# Editing a nanobody against a Bacillales nucleotidyltransferase

The surface covered by this nanobody was made up of a helix near the target's N-terminus, the acidic end of another helix, the proline-containing loop that follows it, and part of a neighbouring loop. The target was a polymerase beta nucleotidyltransferase domain-containing protein from Bacillales, possibly just one domain of it.

Target sequence: MDLNSADREQILSFLKKIIVETLHDQSVKVYLFGSWARKEEKRTSDIDIALSADSAIPISKWVELRERIEESPLPYRVDLVDLSKADQAMKEKVKKEGILWND

Starting nanobody: QVQLVESGGGLVQPGGSLRLSCAASGFTISKERMTWVRQAPGKGPEWIAVISRDGEIIRTDSTKGRFTISRDNAKNTLYLQMTSLKPEDTALYYCAKFRYIESFGDYRGPGTQVTVSS

Structure prediction before any mutation:
């Protein structure tokens, strides 16, 4: 069962705010990809997020980000991918379908 | 043992209001993510609203702001305030604690029926 477009937008906007606020002091690009980027998500689909940074994101920022997502009312699991450690297939998937969330 | 018991449903005319209650025992409601879910005949379950441990709320747009989730931590009780009820709101309403939408049935109550009819 697909989400209606208003719920989809509310969920993604809520998640985007958490990620952008948590990483505001990092030089990182944030991409939505996977089924949510293609508007093909199923009721239980994880939200796939890719992070592309020139330098390593501190472990403390990763911990903070995961904690804020876990404390949120978001009913979906969020899968965070560090593109610097991803294989080439994953990098190409994000290049093909990724939607940039922070200019 | 974990238990959730819903009440406050019933037959109501279109335009009416109801307040649903969900009494929790065996756990502390403020330490969990809590949700209201409804299931209409012949349809899958539909989440209505989620309240986080810190009290942040997300709610479905499908109810157009007519339904409000809240809790009373002293009474260990979750609420759903329903206004401007429509026939399409007819459903079994239940509360749940859960981690994610794929598991919202793990700890739920039996539900309370809401029927909106003239």
């Amino acid at each position: 069962m697909d989400l209606n477009s208003a719920d989809r937008e509310q969920i993604l906007s809520f998640l985007k705010k958490i990620i952008v606020e948590t990483l505001h002091d990092q030089s990182v690009k944030v991409y939505l990809f996977g089924s949510w980027a293609r508007k093909e998500e199923k009721r239980t689909s994880d939200i796939d997020i890719a992070l592309s940074a020139d330098s390593a994101i501190p472990i403390s920022k990763w911990v903070e980000l995961r904690e804020r997502i876990e404390e949120s009312p978001l009913p979906y699991r969020v899968d965070l991918v560090d593109l610097s450690k991803a294989d080439q297939a994953m990098k190409e998937k994000v290049k093909k379908e990724g939607i940039l969330w922070n200019d | 043992q974990v238990q959730l018991v819903e009440s406050g449903g019933g037959l109501v005319q279109p335009g009416g209001s109801l307040r649903l209650s969900c009494a929790a025992s065996g756990f502390t409601i403020s330490k969990e993510r809590m949700t209201w879910v409804r299931q209409a005949p012949g349809k899958g379950p539909e989440w209505i609203a989620v309240i986080s441990r810190d009290g942040e709320i997300i709610r479905t747009d499908s109810t157009k702001g007519r339904f409000t989730i809240s809790r009373d931590n002293a009474k260990n009780t979750l609420y759903l305030q329903m206004t401007s009820l429509k026939p399409e709101d007819t459903a079994l309403y239940y509360c749940a604690k859960f981690r994610y939408i794929e598991s919202f049935g793990d700890y739920r109550g039996p539900g309370t029926q809401v029927t909106v009819s003239s």

All structures and changes in binding were computed, and none was checked by experiment. Residues are numbered sequentially along each chain, with no antibody scheme.

In the starting model, the binder's V50, S52, E56 and I58, all in CDR2, gathered around target P73, while binder residues 58 to 61 lay along the N-terminal helix. CDR3 covered target P75 to R77. Salt bridges joined binder R53, R99 and E102 to target E71, E70 and R77, respectively. Each variant was made from the best design so far, called the parent.

## CDR1 and CDR3 along the target loop

R33K/E102D/S103E was predicted to bind better than the starting design. In CDR1, R33 had hydrogen-bonded to the backbone of target L74, whereas lysine reached the backbone of E70 and S72. In CDR3, the shorter D102 kept the contact with target T44 and the salt bridge to R77. E103 also paired with R77, where serine had made no lasting contact.

Added negative charge beside that arginine may have helped, although no edit was tested separately. The gain came despite the loss of hydrogen bonds from binder Y100 to target E70 and from binder I101 to the backbone of target P75. This variant became the parent.

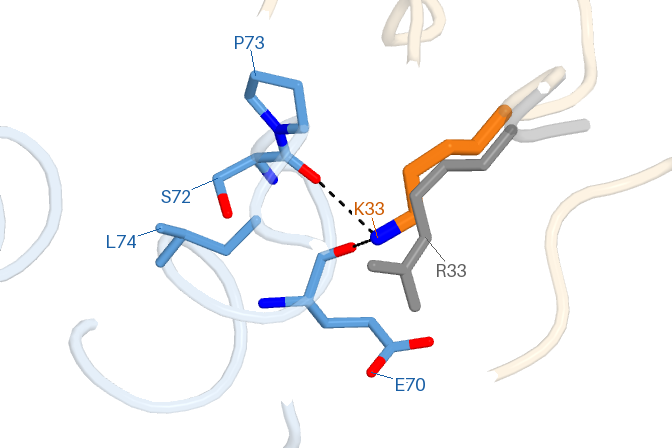
R33K beside target E70, S72, P73 and L74, with the old side chain gray, the new one orange and target residues blue. These views use one predicted model apiece and draw its polar contacts as dashes; a bond that most other predictions lack is treated as absent in the text.

Y100V left the modelled interaction about as strong as the parent's. The CDR3 tyrosine had rested against target P75, Y76 and R77, and the smaller valine held none of these contacts. Binder D102 also lost its salt bridge. New contacts from binder K33 to target P73 and L74, and from binder E46 to target R43, may have compensated. The edit was not kept.

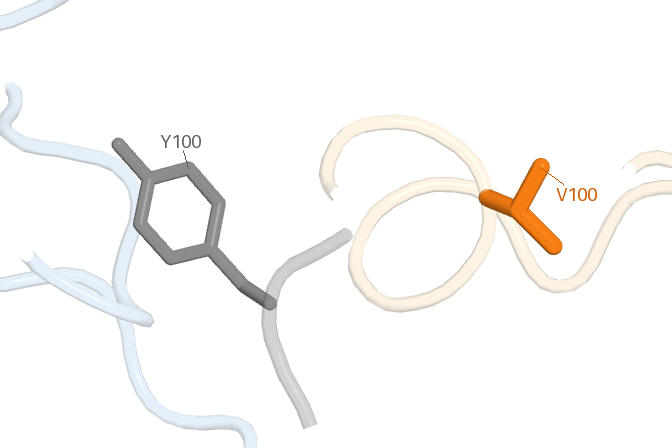
Y100V, with the old binder laid onto the new pose and no target residue near enough to draw.

## The CDR2 face

R53K/I58L/I101L was expected to bind about as well as the parent. Lysine at 53 only grazed target E71, giving up the arginine's salt bridge. Leucine at 58 still met target F14, P73 and L74 but exchanged I11 for Q10, and CDR3 position 101 stayed against target R43. The salt bridge thus seemed dispensable in this combination, though opposing effects could have cancelled. The parent was retained.

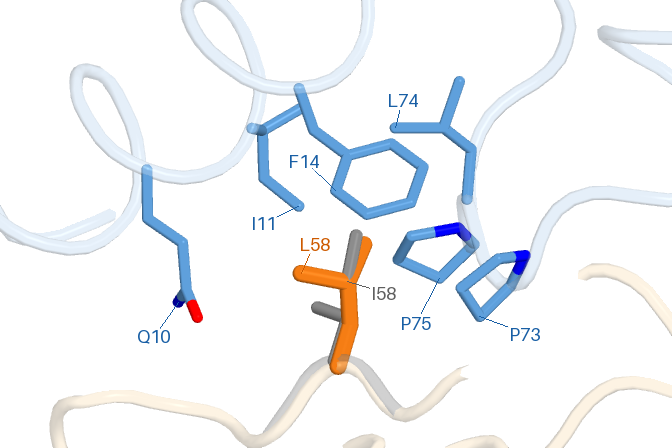
I58L among target Q10, I11, F14 and P73 to P75.

With V50Y, the modelled interaction became far weaker. Valine had sat against target P73, and with tyrosine the nanobody could not be placed reliably on the target. There were no new contacts to interpret, but a large, rigid ring probably did not fit so close to the proline. V50 stayed.

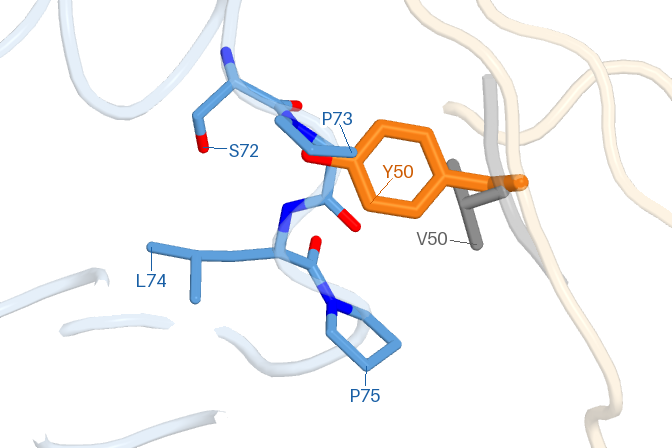
V50Y laid onto the parent's pose, beside target S72 to P75.

S52Y was predicted to bind far worse. The small serine had lain just within reach of target E71, S72 and P73, and its replacement gave no dependable complex. Those light contacts may have marked a narrow gap with too little room for tyrosine. The edit was dropped.

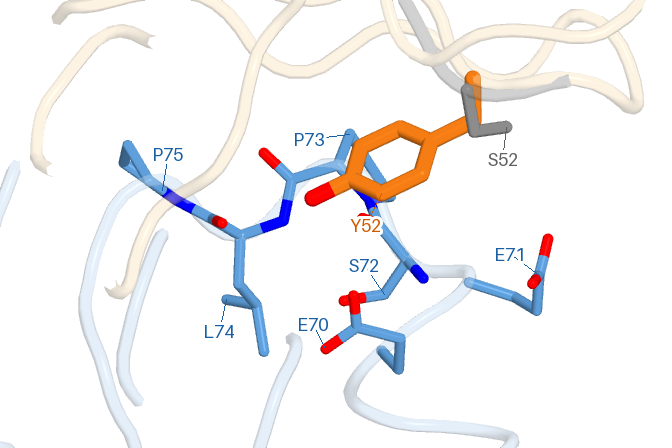
S52Y superimposed on the parent's pose, with target E70 to P75.

V50F/S52Q/I101E was expected to be a much weaker binder. It enlarged two side chains next to target P73 and put an acid where isoleucine had touched target R43. No trustworthy binding arrangement emerged, so any charge pairing with R43 could not be assessed. Crowding in CDR2 would fit the two tyrosine results, but the three edits could not be separated, and none was kept.

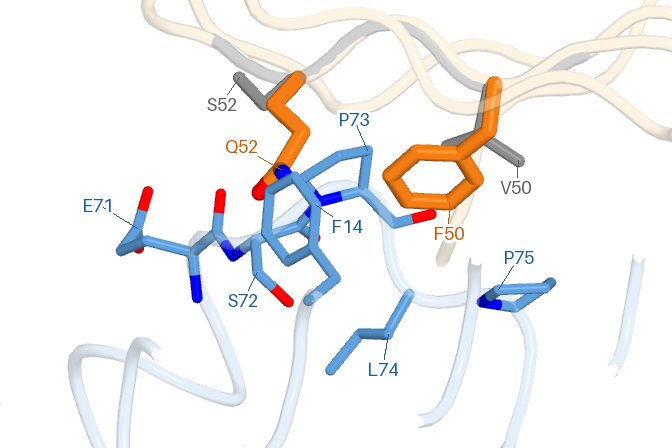
S52Q and V50F laid onto the parent's pose, near target F14 and E71 to P75.

S52N made the modelled interaction much weaker. Asparagine turned serine's glancing contacts into a hydrogen bond with the backbone of target E71. Meanwhile, binder I58 lost contact with target I11, and binder Y100 with target P75. Even this modest enlargement may have shifted how the nanobody sat, at a cost the new bond did not repay. Serine was retained.

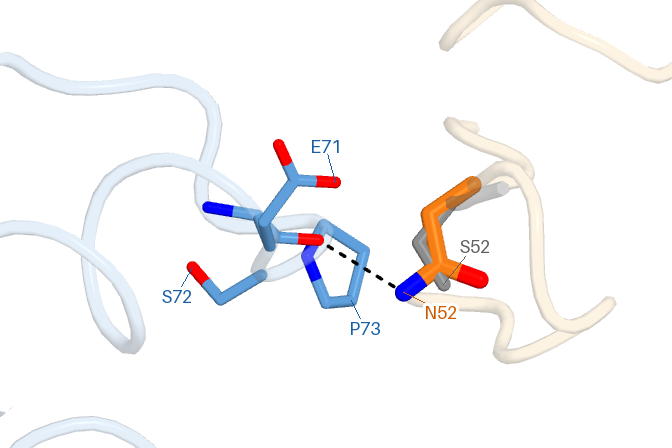
S52N next to target E71, S72 and P73.

For I58Y/D102E, the prediction was far worse binding. I58 had nestled among target I11, F14, P73 and L74, while D102 in CDR3 had contacted T44 and R77. The variant's position on the target was uncertain. Since the starting design had accommodated glutamate at 102, the bulky tyrosine was the likelier cause, though it was not tested alone. Both edits were discarded.

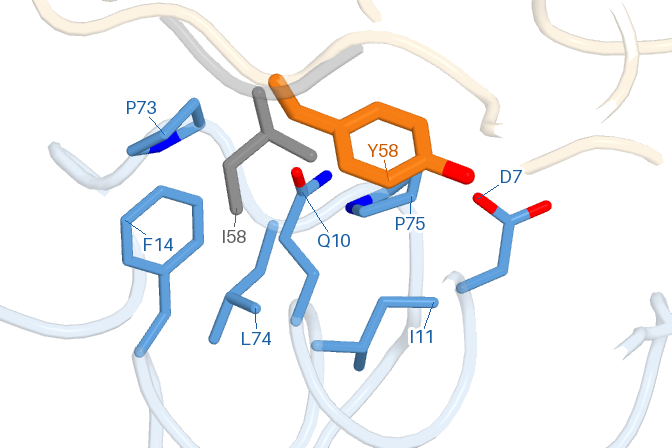
I58Y with target D7, Q10, I11, F14 and P73 to P75.

R59K produced no appreciable change in predicted binding. Both residues hydrogen-bonded to target Q10 through their own backbone, which probably explained why exchanging one basic side chain for another mattered little. The parent kept R59.

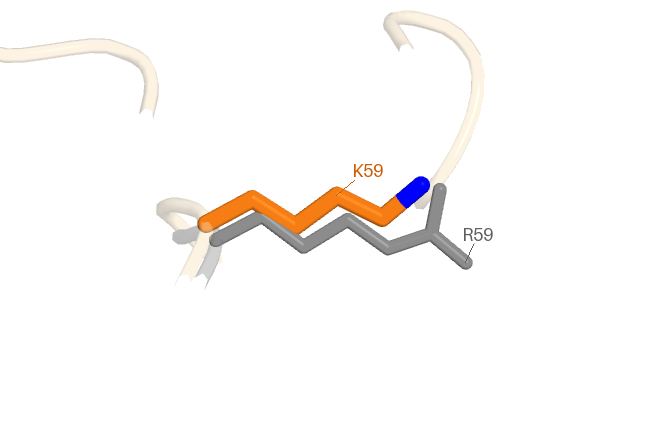
R59K, with no target residue close enough to be drawn.

## CDR3 and the charged rim

Y100F was predicted to bind on a par with the parent. Phenylalanine covered target P75, Y76 and R77 just as tyrosine had, suggesting that the hydroxyl contributed little in this setting. Y100 remained.

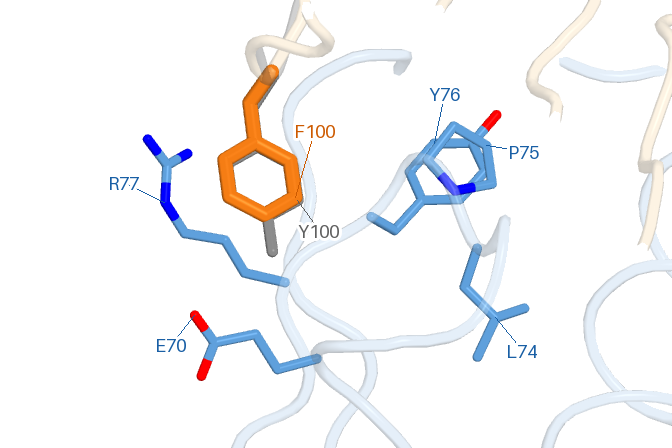
Y100F beside target E70 and L74 to R77.

R99K was expected to be a stronger binder. Although R99 had paired with target E70 in the starting design, it had no persistent target contact in the parent, and neither did the new lysine. The contacts therefore did not explain the gain. The edit was carried forward, joining R33K/E102D/S103E in the new parent.

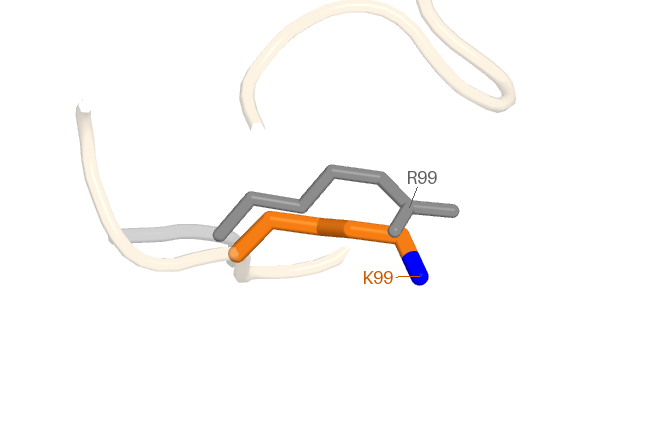
R99K, shown without target residues because none lay close enough.

The modelled interaction got weaker with I101L. Isoleucine had only brushed target R43 and T44, whereas leucine settled against R43. That firmer contact offered no clear reason for the loss. The same edit had been part of a neutral combination on the previous parent, so its effect may have depended on the surrounding sequence. It was not adopted.

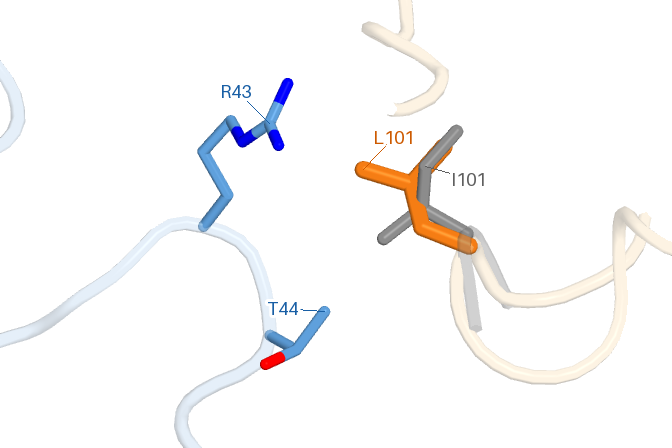
I101L next to target R43 and T44.

K33T/E103D was predicted to bind much worse. In the parent, K33 had hydrogen-bonded to the backbone of target E70 and S72, and E103 had paired with target R77. The variant yielded no reliable model of the complex. Both edits shortened a side chain and one removed a positive charge, so either could have broken those polar links. The parent stood.

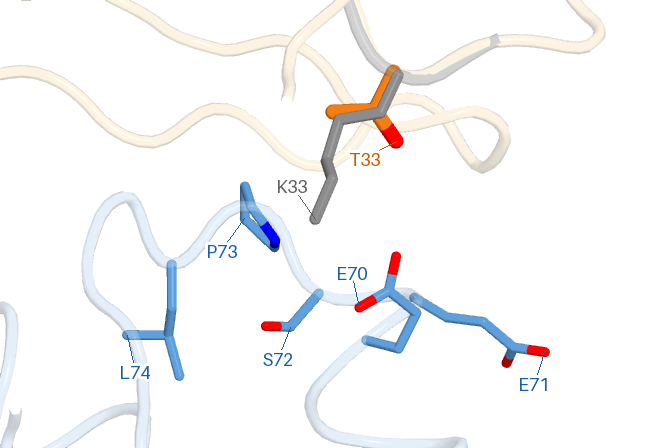
K33T laid onto the parent's pose, near target E70 to L74.

## The nonpolar patch around target P73

I58L on its own was expected to be a weaker binder. As before, leucine kept target F14, P73 and L74 but traded the nonpolar I11 for the polar Q10. Binder D61 no longer rested against target D7, while binder K33 and I101 gained hydrogen bonds to the target backbone. Isoleucine's branching may have suited this patch better, although the earlier neutral combination containing I58L suggested that the preference depended on context. I58 was kept.

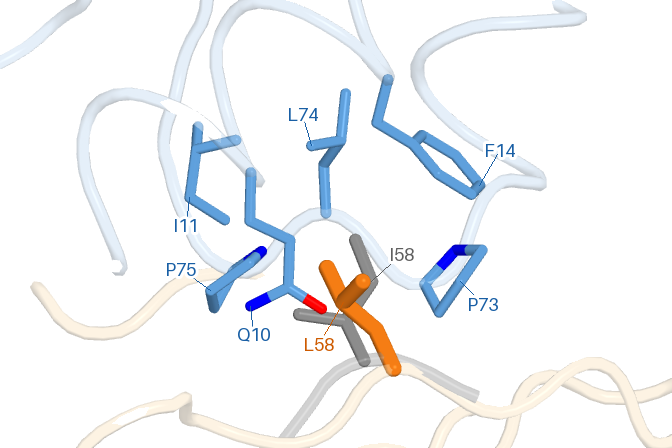
I58L against target Q10, I11, F14 and P73 to P75.

V50T weakened the modelled interaction. Threonine, similar in shape to valine, still touched target P73, but it brought a hydroxyl into a nonpolar contact, which was probably unfavorable. Binder W47 lost its hydrogen bond to target Y76 and binder Y100 left target P75, while binder I101 gained contacts with both. The edit was set aside.

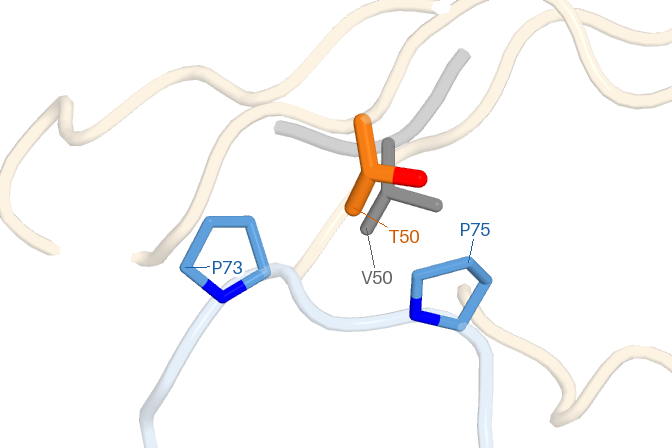
V50T beside target P73 and P75.

With V50L, predicted binding was essentially unchanged. Leucine lay against target P75 instead of P73. Binder W47 lost contact with target P75 and its hydrogen bond to Y76, while gains elsewhere included a salt bridge from binder K99 to target E70. The site seemed to tolerate a somewhat larger aliphatic residue through rearrangement. Valine stayed in the parent.

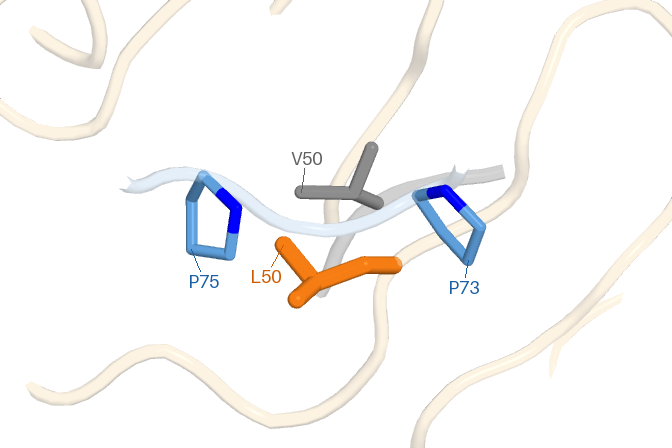
V50L with target P73 and P75.

## CDR3 and the neighbouring binder loops

F98A/G105D was predicted to bind far better. F98 had leaned on target P75 and alanine gave that contact up, while position 105 had no lasting target contact as either glycine or aspartate. The gains appeared elsewhere. Binder K33 formed a salt bridge with target E70 and lay against E71, releasing the backbone of S72. Target D7 now rested against framework W47 rather than binder D61.

The two CDR3 edits may have let the nanobody seat itself differently, but neither could be credited alone. Both entered the parent.

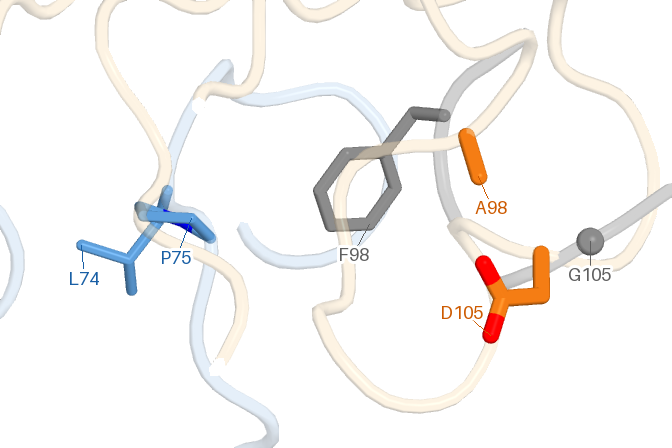
F98A and G105D, shown with target L74 and P75.

K33H/V50Y/D102Q was expected to be a far weaker binder. It replaced the lysine that paired with target E70 and E71, the valine against P73, and an aspartate that paired with R77. No credible placement on the target was found. V50Y alone had been very damaging in an earlier prediction and may have sufficed here, leaving the cost of the other edits unknown. None was retained.

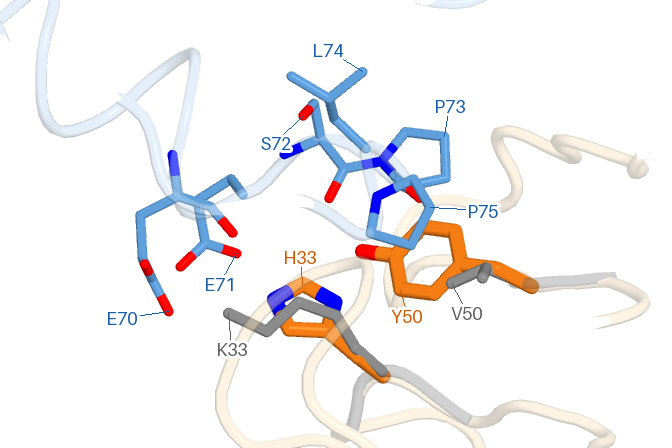
K33H and V50Y laid onto the parent's pose, with target E70 to P75.

K99N/I101N left the modelled interaction far weaker. In this parent's model, K99 hydrogen-bonded to the backbone of target I69, E70, S72 and L74. A lysine's ammonium group is well suited to the exposed carbonyls where a helix ends. The shorter, neutral N99 only skimmed target P75, and N101 kept T44 but lost R43. Binder K33 also lost its salt bridge to target E70. Removing K99 was a plausible main cause, though I101N could have contributed. The parent was unchanged.

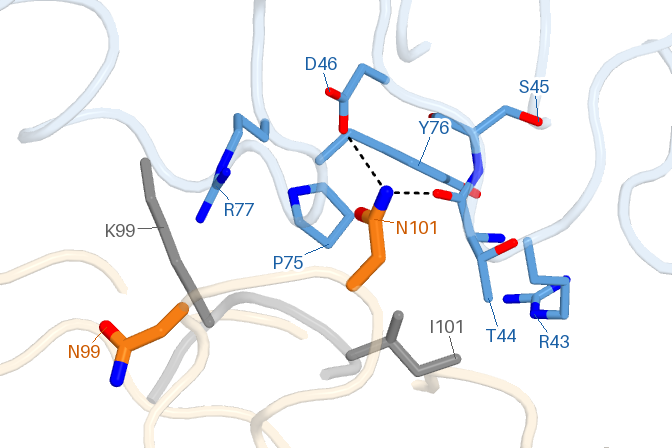
K99N and I101N near target R43 to D46 and P75 to R77.

## The whole interface

The best design carried R33K/F98A/R99K/E102D/S103E/G105D. It was predicted to bind far better than the starting nanobody, and its interface was modelled with confidence.

Final nanobody: QVQLVESGGGLVQPGGSLRLSCAASGFTISKEKMTWVRQAPGKGPEWIAVISRDGEIIRTDSTKGRFTISRDNAKNTLYLQMTSLKPEDTALYYCAKAKYIDEFDDYRGPGTQVTVSS

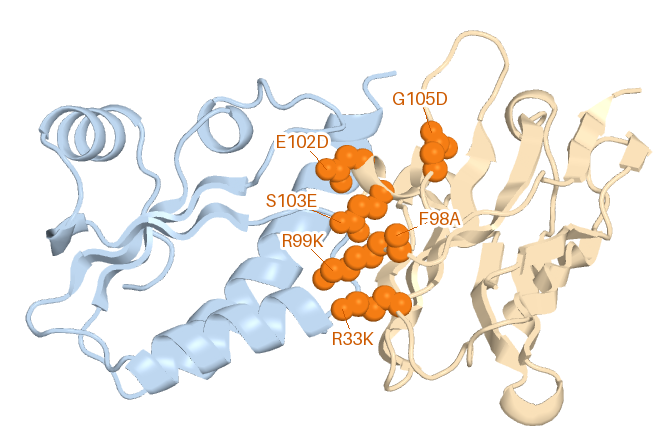
The final complex, with the target pale blue, the binder pale orange and side chains that differ from the start as orange spheres.

The predictions favored compact side chains around target P73: valine or leucine at binder position 50, serine at 52, and isoleucine at 58, which also met target F14. Framework W47 extended this nonpolar contact to target I11, P75 and Y76, and binder residues 59 to 61 hydrogen-bonded to the N-terminal helix.

Around that centre, they favored complementary charge. Lysines at binder positions 33 and 99 engaged the acidic helix end and its backbone near target E70, while acids at 102 and 103 faced target R77. Isoleucine was preferred at 101, beside target R43 and T44, and A98 with D105 was favored as a pair despite making no lasting target contact. Positions 59 and 100 tolerated the replacements tried.

The predictions argued against aromatic or polar residues at binder position 50, enlargement at 52 and probably an aromatic ring at 58. On the evidence of combined edits, they also discouraged replacing either lysine with a shorter, uncharged side chain.